The target is a helix-turn-helix domain of the LysR type from a bacterial protein; domains of this family typically bind DNA and help regulate transcription.

Target sequence: MEFRQLGYFVAVAEERHFGRAARRLYVTGPSLSQQIQALERDLHVTLFERSPRSVVLTPAGEVLLQHAHVLLARAERARDEVRSVGPL

The site lies almost entirely on helices, with Tyr26 contributed by a loop. It is a mixed surface. Acidic residues (Glu14, Glu15, Glu76, Asp80) sit among basic ones (Arg4, Arg24, Arg74, Arg77, Arg83), and between them lie nonpolar side chains such as Val10, Leu25, Leu65, Val70, Leu72 and Ala73. His69 and Gln66 add polar character.

The binder is a nanobody, a single antibody domain that usually grips its target through three loops, CDR1, CDR2 and CDR3. Its residues are numbered sequentially along the chain.

Starting design: DVQLVESGGGLVQPGGSLRLSCAASGDVFRIFLMGWYRQAPGKQRELVATIARFGLTEYADSVKGRFTISRDNAKNTVYLQMNSLRPEDTAVYYCNAYAYGATLRVIRYWGQGTLVTVSS

Predicted complex (target, then binder):
């Protein structure tokens, strides 16, 4: 599981649409879909339920979203601590 | 853009309590984590507590059991209840928010800081 894959997952969860998420991320729709499928294979779960009209989180997807938020914020905290102590 | 406004700092005796507030405004829908950092004179800024949108909390070891972070999602406001205050808690306390940007970037926002002084 990679931080980039978490970022892709969060974008799809926020947009609730693969095409809009792909456009936001400056990647192709197929490339984004392949990355989400790779993440699902790595975790052995389905993260999204798709229909012609919707993309919604599965229960596993909801769990992952909570963790993804914390992990991404902790990564930024670590970068902040390495770089400087603010305006300080 | 996001703006953070802190309040609640002041002078208090050891063993006392204060409650800090931080109200977020602007593009608050992109905020996924809020929290408090503090900086004492001559020291680096350090984490105090964080709270995720869905309620997951974390605390620095030095404040566990004494400080409580909470969130009012309707008001986009986080609170820090500080009990059993000690002189080493004296610092400028900064509210902080993490929000998603357009390209997977995490953007940090900081408040202006509120001074907490704990002394006899």

Every structure and every binding effect described here was computed by a model, not measured in a laboratory. For the starting design, the model gave no placement on the target that could be trusted.

### Trial 1: Thr103 and Val106

Two mutations were made in CDR3: glycine in place of Thr103 and isoleucine in place of Val106. What the old residues touched was unknown, since the starting design had no reliable placement. The new version was expected to be a far stronger binder, and it became the best design so far. Gly103 now formed a backbone-to-backbone hydrogen bond with target Arg24, and Ile106 packed against target Glu76. Glycine's small size may have helped the loop come close, but the two mutations were not separated.

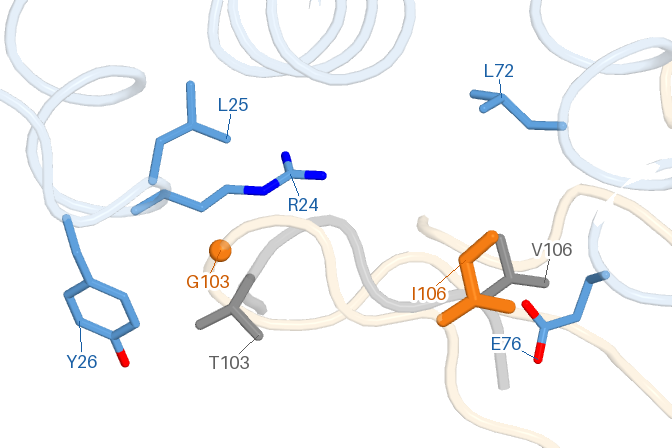
Glycine in place of Thr103 and isoleucine in place of Val106, with old side chains in gray, new ones in orange and target residues, including Arg24 and Glu76, in blue. Each close-up shows one of several predicted models, with close polar atoms joined by dashes; some don't hold up in repeat predictions, and the text doesn't count them.

### Trial 2: Tyr98

Asparagine was placed at Tyr98 in CDR3. The tyrosine had packed against target Glu76 and hydrogen-bonded to target Asp80. With asparagine, the design was expected to be a weaker binder, so the mutation was dropped. Asn98 made only slight contact with Ala73 and Glu76, and the bond to Asp80 was gone. Asparagine is polar but much smaller than tyrosine, which probably left it short of the reach and surface needed here.

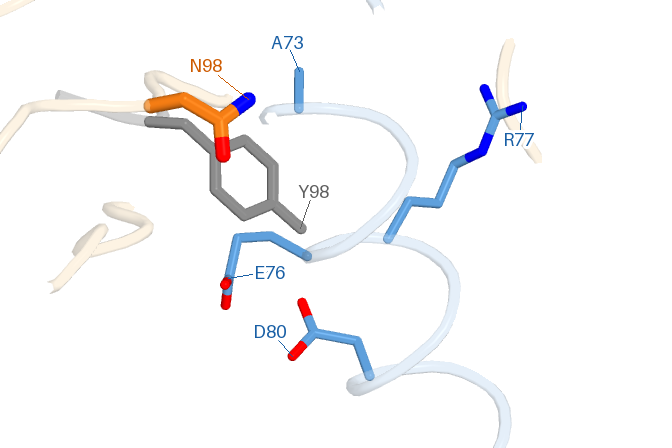
Asparagine in place of Tyr98, near target residues Ala73, Glu76, Arg77 and Asp80.

### Trial 3: Phe54 and Tyr98

This trial combined valine in place of Phe54, in CDR2, with proline in place of Tyr98. Phe54 had packed on target Leu65, Gln66 and His69; Tyr98 had the Glu76 and Asp80 contacts already described. The pair was expected to be a far weaker binder, and the best design so far was retained. No trustworthy placement remained, so the new contacts are unknown. Both mutations removed an aromatic ring, a plausible cause, though the damage cannot be divided between them.

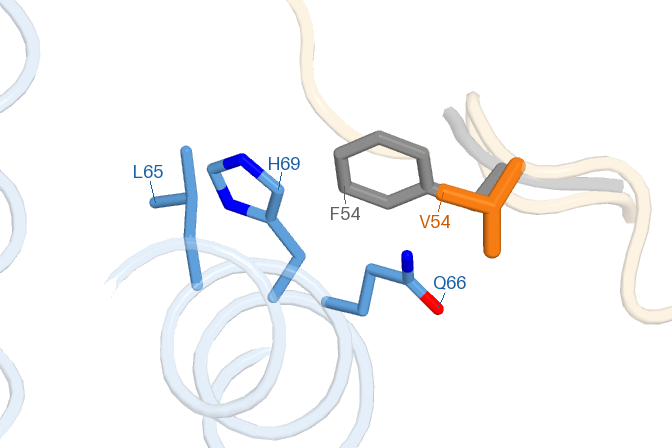
Valine in place of Phe54, laid onto the earlier design's pose, near target residues Leu65, Gln66 and His69.

### Trial 4: Phe54

Here leucine alone replaced Phe54, whose ring had covered Leu65, Gln66 and His69 on the target. The outcome was a weaker expected binder, and Phe54 stayed. Leu54 kept only Leu65, and the whole binder shifted. Arg30 lost its salt bridge with target Glu15 and Phe32 lost its packing on Ala73, while Ala52 gained contact with His69 and Tyr100 with Arg24. Leucine is nonpolar but smaller than phenylalanine and has no ring, so it likely filled this patch less completely.

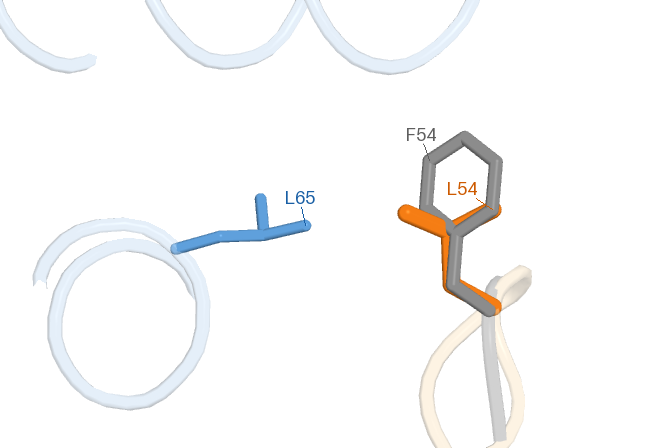
Leucine in place of Phe54, with the old binder laid onto the new pose, near target residue Leu65.

### Trial 5: Phe54 and Ile106

Methionine took the place of Phe54, and valine that of Ile106. Before the change, Phe54 packed on Leu65, Gln66 and His69, and Ile106 on Glu76. Together the mutations were expected to give a weaker binder, and neither was carried forward. Met54 reached Glu14 and Leu65 but lost Gln66 and His69, while Val106 still packed on Glu76. The pose shifted again, and Arg30 lost its salt bridge with Glu15. A flexible chain may be a poor substitute for the ring at position 54, although the change at 106 could also have contributed.

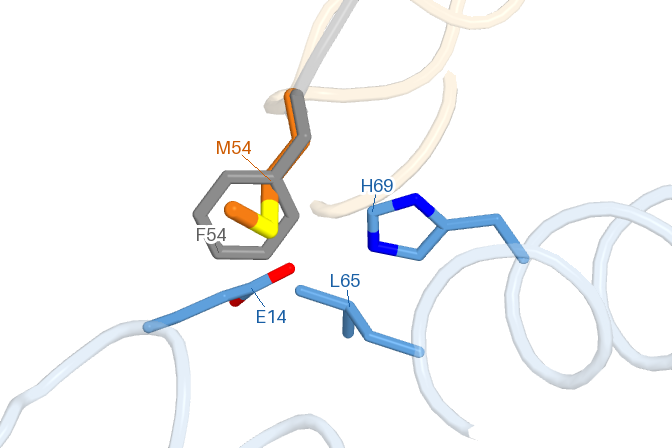
Methionine in place of Phe54, with the old binder laid onto the new pose, near target residues Glu14, Leu65 and His69.

### Trial 6: Glu58

Asparagine replaced Glu58 in CDR2, a residue that had formed salt bridges with target Arg74 and Arg77. This single mutation was expected to make a far weaker binder, and it was rejected. The model no longer found a dependable placement. Asparagine carries no charge, so the likely cause is the loss of a negative partner for two arginines.

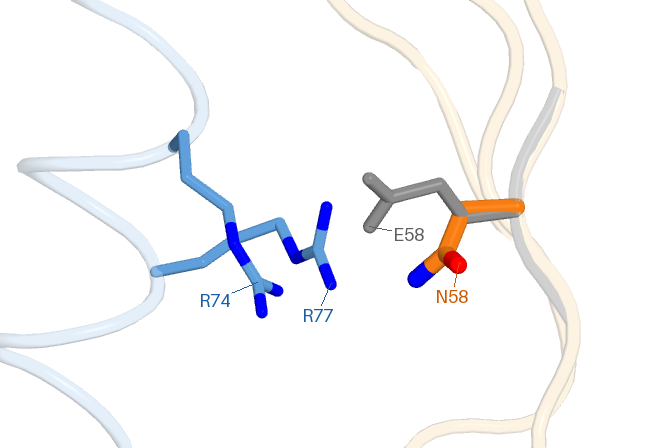
Asparagine in place of Glu58, laid onto the earlier design's pose, near target residues Arg74 and Arg77.

### Trial 7: Phe32 and Gly103

Leucine in place of Phe32, in CDR1, was tested with histidine in place of Gly103. Phe32 had packed on target His69 and Ala73, and Gly103 had its backbone bond to Arg24. A far weaker binder was expected, leaving the best design so far as it was. The placement could no longer be trusted. Loss of the ring at 32 or the bulkier side chain at 103 could be responsible; the trial does not say which.

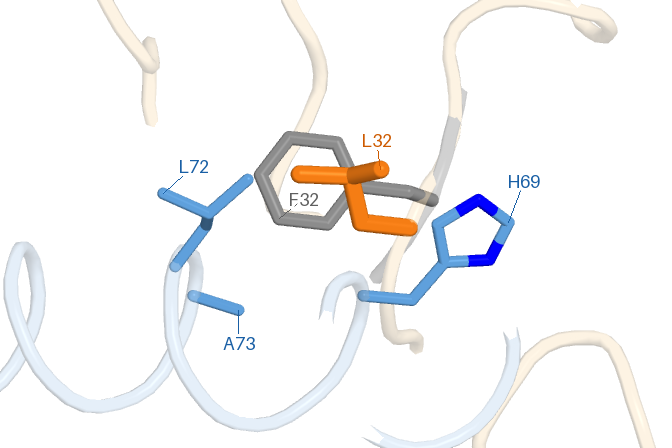
Leucine in place of Phe32, near target residues His69, Leu72 and Ala73.

### Trial 8: Phe32 and Tyr100

Tyrosine replaced Phe32 and valine replaced Tyr100 in CDR3. Phe32 had packed on His69 and Ala73. Tyr100 had packed on Val10, His69 and Leu72, and had also hydrogen-bonded to His69. The double mutant was expected to be a far weaker binder and was set aside, again without a reliable pose. Valine lacks both the ring and the hydroxyl of tyrosine, which may explain much of the loss, but the added hydroxyl at 32 was not tested separately.

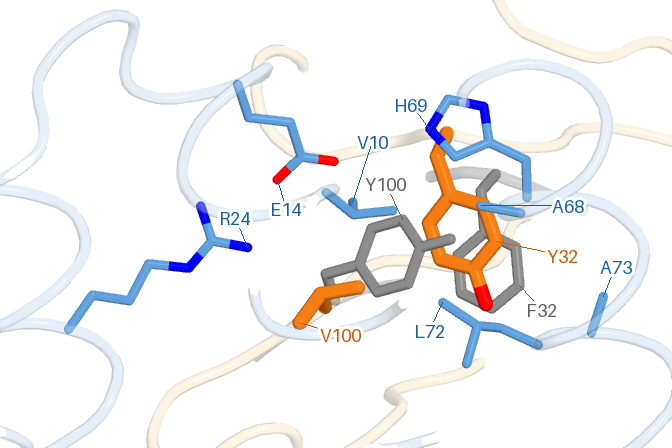
Valine in place of Tyr100 and tyrosine in place of Phe32, near target residues that include Val10, His69, Leu72 and Ala73.

### Trial 9: Arg30 and Glu58

Serine was put in place of Arg30 in CDR1, and lysine in place of Glu58. Arg30 had formed a salt bridge with target Glu15 and packed on Arg24, despite their like charges; Glu58 had bridged Arg74 and Arg77. The result was expected to be a far weaker binder, so both original residues remained. No credible placement survived. Lysine would set a positive charge where two arginines had met a negative one, a likely source of repulsion, though the loss of Arg30 may have added to it.

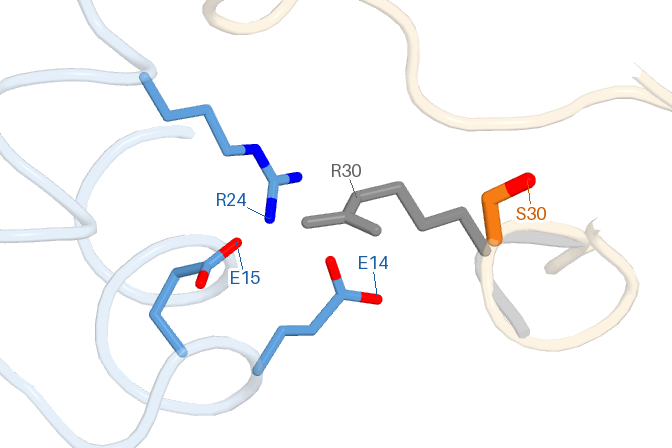
Serine in place of Arg30, laid onto the earlier design's pose, near target residues Glu14, Glu15 and Arg24.

### Trial 10: Phe29 and Leu104

Serine replaced Phe29 in CDR1, and isoleucine replaced Leu104 in CDR3. Phe29 had made no steady contact with the target, while Leu104 had packed on Arg4, Gly7, Tyr8 and Leu25. This version was expected to bind about as well as its parent, and the parent was kept. Ser29 also made no steady contact, and Ile104 held on to Gly7 and Tyr8. Isoleucine is as nonpolar as leucine and similar in size, which may be why the narrower contact cost so little.

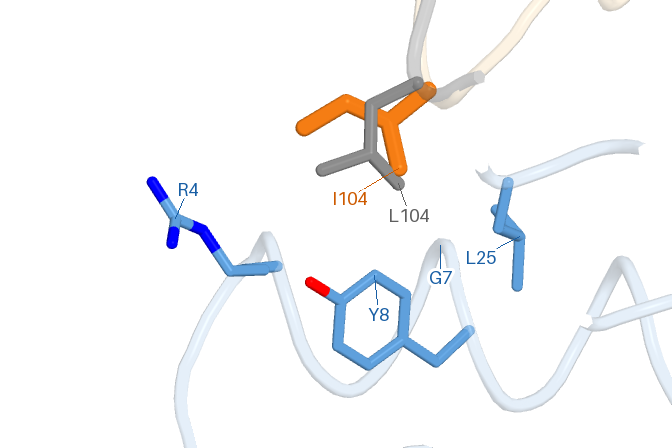
Isoleucine in place of Leu104, near target residues Arg4, Gly7, Tyr8 and Leu25.

### Trial 11: Ala52 and Arg53

Two neighbors in CDR2 were changed: leucine in place of Ala52 and lysine in place of Arg53. Ala52 had only grazed target Val70. Arg53 had formed a salt bridge with Glu14 and had packed on and hydrogen-bonded to His69. The pair was expected to be a stronger binder and became the best design so far. Leu52 packed on Val70, whereas Lys53 made no steady contact and nearby Leu56 lost its own packing on Val70. The larger nonpolar side chain at 52 probably helped, but the mutations were not tested apart.

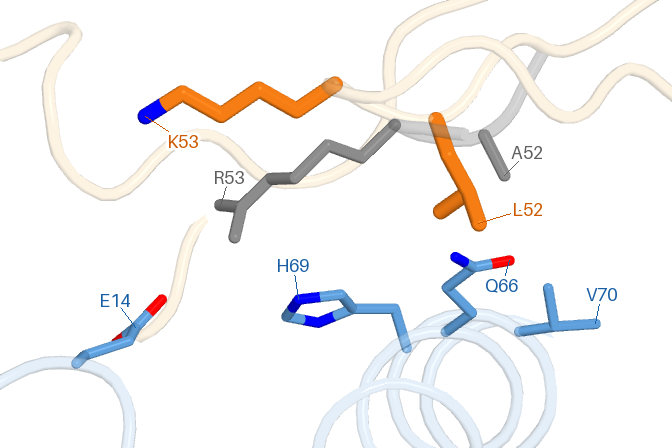
Lysine in place of Arg53 and leucine in place of Ala52, near target residues Glu14, Gln66, His69 and Val70.

### Trial 12: Glu58 and Tyr98

Glutamine replaced Glu58 and glutamate replaced Tyr98. In the updated design, Glu58 still bridged Arg74 and Arg77, and Tyr98 packed on Glu76. A far weaker binder was expected, and the mutations were not kept. The pose was no longer reliable. Glutamine is close to glutamate in size but uncharged, so the missing charge at 58 is a reasonable suspect, with the change at 98 a possible second cause.

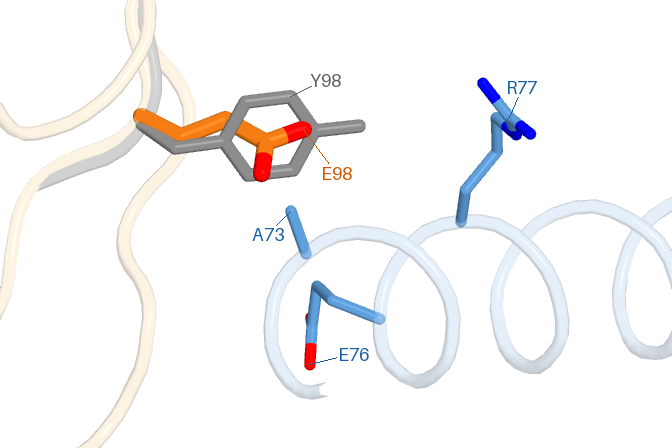
Glutamate in place of Tyr98, laid onto the earlier design's pose, near target residues Ala73, Glu76 and Arg77.

### Trial 13: Leu52 and Tyr98

Glycine took the place of Leu52, and glutamate again that of Tyr98. Leu52 had packed on Val70 and Tyr98 on Glu76. The combination was expected to be a weaker binder, so the best design so far did not change. Gly52 made no steady contact and Glu98 packed on Ala73, while Lys53 gained a salt bridge with Glu14. That gain evidently did not make up for the losses, which may include the nonpolar contact at 52 and the aromatic one at 98.

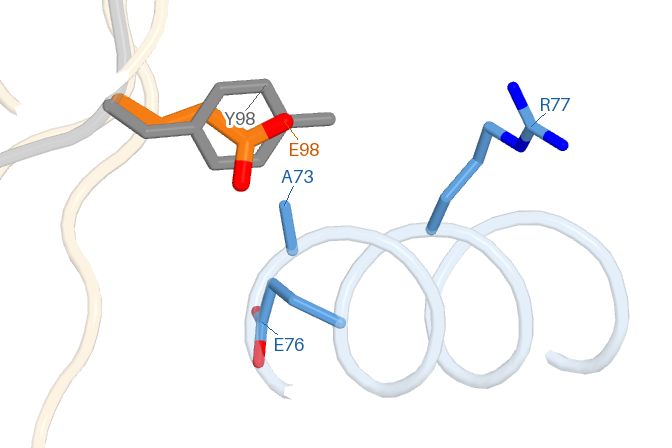
Glutamate in place of Tyr98, near target residues Ala73, Glu76 and Arg77.

### Trial 14: Ile106

Glycine replaced Ile106, which had packed on target Leu72 and Glu76. On its own, this mutation was expected to yield a far weaker binder, and it was discarded. Gly106 made no steady contact. The neighboring Arg105 formed a salt bridge with Glu76, but it also lay close to the like-charged Arg79, and Arg30 lost its packing on Arg24. Glycine has no side chain to fill the space isoleucine occupied, which probably accounts for much of the drop.

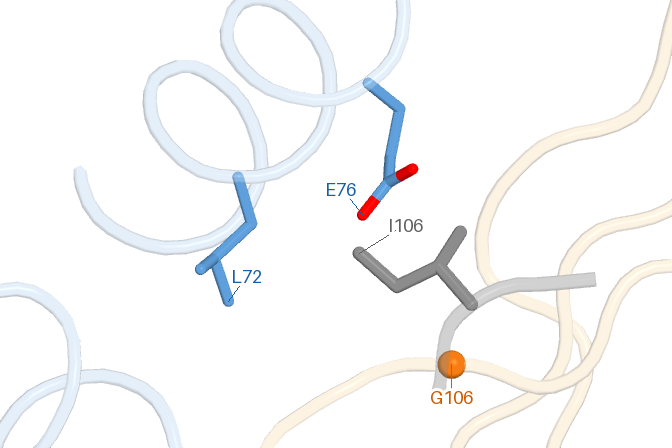
Glycine in place of Ile106, near target residues Leu72 and Glu76.

### Trial 15: Tyr98 and Gly103

Glycine was placed at Tyr98 and valine at Gly103. Tyr98 had packed on Glu76, and Gly103 had kept its backbone bond with Arg24. The double mutant was expected to be a far weaker binder and went no further. Val103 packed on Tyr26, but the backbone bond disappeared and Gly98 made no steady contact. New contacts arose elsewhere, including a hydrogen bond from Tyr37 to Asp80 and a salt bridge between Arg108 and Glu76. They did not offset the damage, perhaps because a large aromatic side chain and a close backbone contact had both been lost.

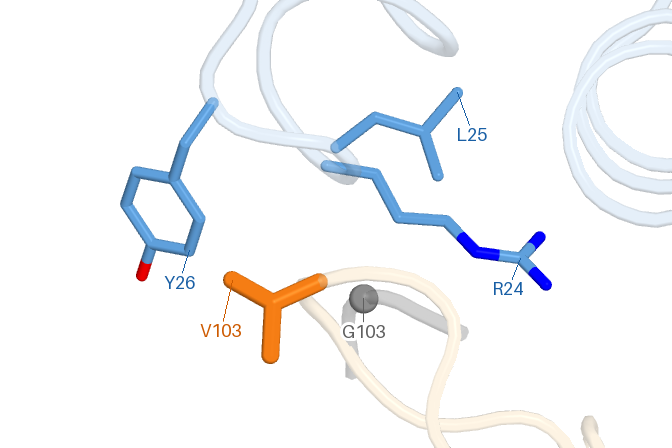
Valine in place of Gly103, near target residues Arg24, Leu25 and Tyr26.

### Trial 16: Phe32 and Leu33

In CDR1, glutamine replaced Phe32 and phenylalanine replaced Leu33. Phe32 had packed on His69 and Ala73, while Leu33 had only brushed Ala73. The pair was expected to be a far weaker binder and was turned down. Gln32 made only faint contacts, although Phe33 packed on Ala73 and Glu76. Lys53 gained a salt bridge with Glu14, but Arg30 lost its own with Glu15. A polar chain in place of the ring at 32 is a likely weakness; whether Phe33 helped or hurt stays open.

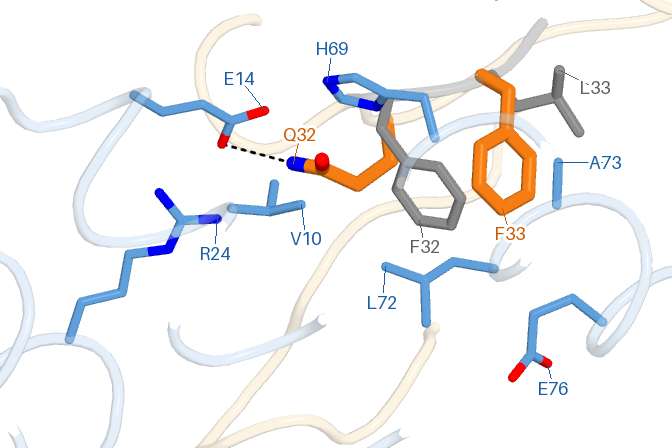
Glutamine in place of Phe32 and phenylalanine in place of Leu33, with the old binder laid onto the new pose, near target residues that include His69, Leu72, Ala73 and Glu76.

### Trial 17: Leu33

Tyrosine alone replaced Leu33, which had touched Ala73 only lightly. It was expected to make a stronger binder, and the mutation was carried forward. Tyr33 packed on Ala73. Elsewhere, Phe32 added packing on Leu72, Lys53 formed a salt bridge with Glu14, and Arg108 formed one with Glu76. The larger aromatic side chain probably gave position 33 a firmer hold on Ala73.

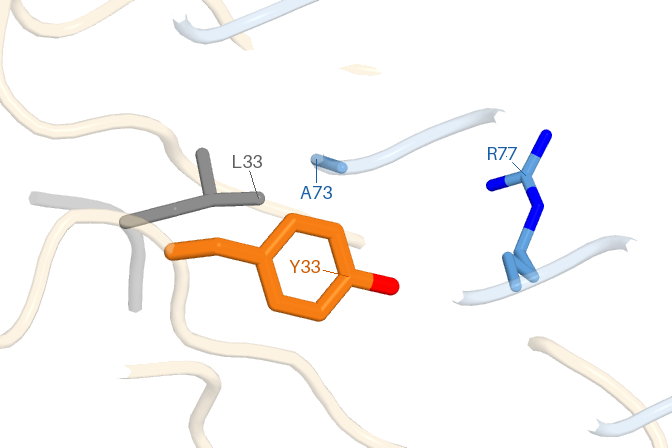
Tyrosine in place of Leu33, near target residues Ala73 and Arg77.

### The final design

The design from Trial 17 was the overall best. It carried five mutations relative to the start: Tyr33, Leu52, Lys53, Gly103 and Ile106. It was expected to be a far stronger binder than the starting design, with a confidently predicted interface.

Final sequence: DVQLVESGGGLVQPGGSLRLSCAASGDVFRIFYMGWYRQAPGKQRELVATILKFGLTEYADSVKGRFTISRDNAKNTVYLQMNSLRPEDTAVYYCNAYAYGAGLRIIRYWGQGTLVTVSS

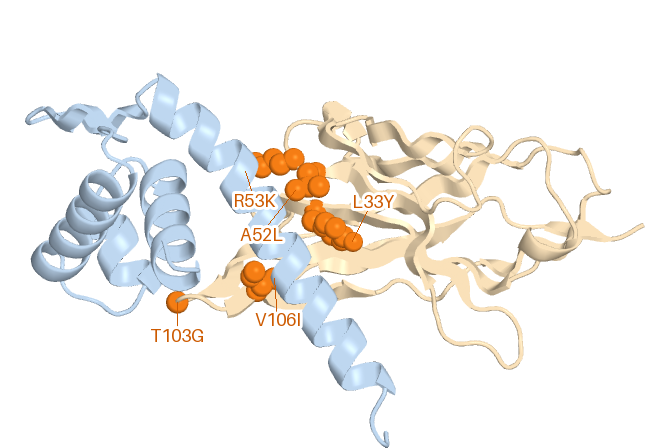
The whole final complex, with the target in pale blue, the binder in pale orange and the side chains that differ from the start shown as orange spheres.

### What this target wants from a binder

The predictions favor a binder that sets aromatic and nonpolar side chains against the helices and matches charges around them. At position 54, phenylalanine suits the patch of Leu65, Gln66 and His69; leucine alone was predicted to be weaker, and valine and methionine fared no better in pairs. At 98, tyrosine is favored beside Ala73, Glu76, Arg77 and Asp80. Asparagine alone weakened the prediction, and proline, glutamate and glycine all appeared in losing pairs.

Phe32 and Tyr100 also look important, packing around His69 and Leu72, but their replacements were only tested alongside other mutations. Position 33 favors tyrosine over leucine. Position 106 needs a nonpolar side chain with some bulk, since glycine alone was far weaker in prediction. Position 104 seems more forgiving, as isoleucine was tolerated there in a paired test.

Charge matters most clearly at 58, where glutamate faces Arg74 and Arg77. Neutral asparagine alone was heavily penalized, and glutamine and lysine both failed in pairs. Arg30 and Arg108 offer positive charge to acidic residues of the target, but Arg30 was never tested alone and Arg108 was not tested at all. The Leu52 and Lys53 pair is favored as a unit. Glycine at 103 fits a close backbone contact with Arg24, though every test there involved a second mutation.

What to avoid, then, is trimming the aromatic side chains at 54 and 98, emptying position 106, or removing the negative charge at 58. New contacts elsewhere did not rescue designs that lost these anchors.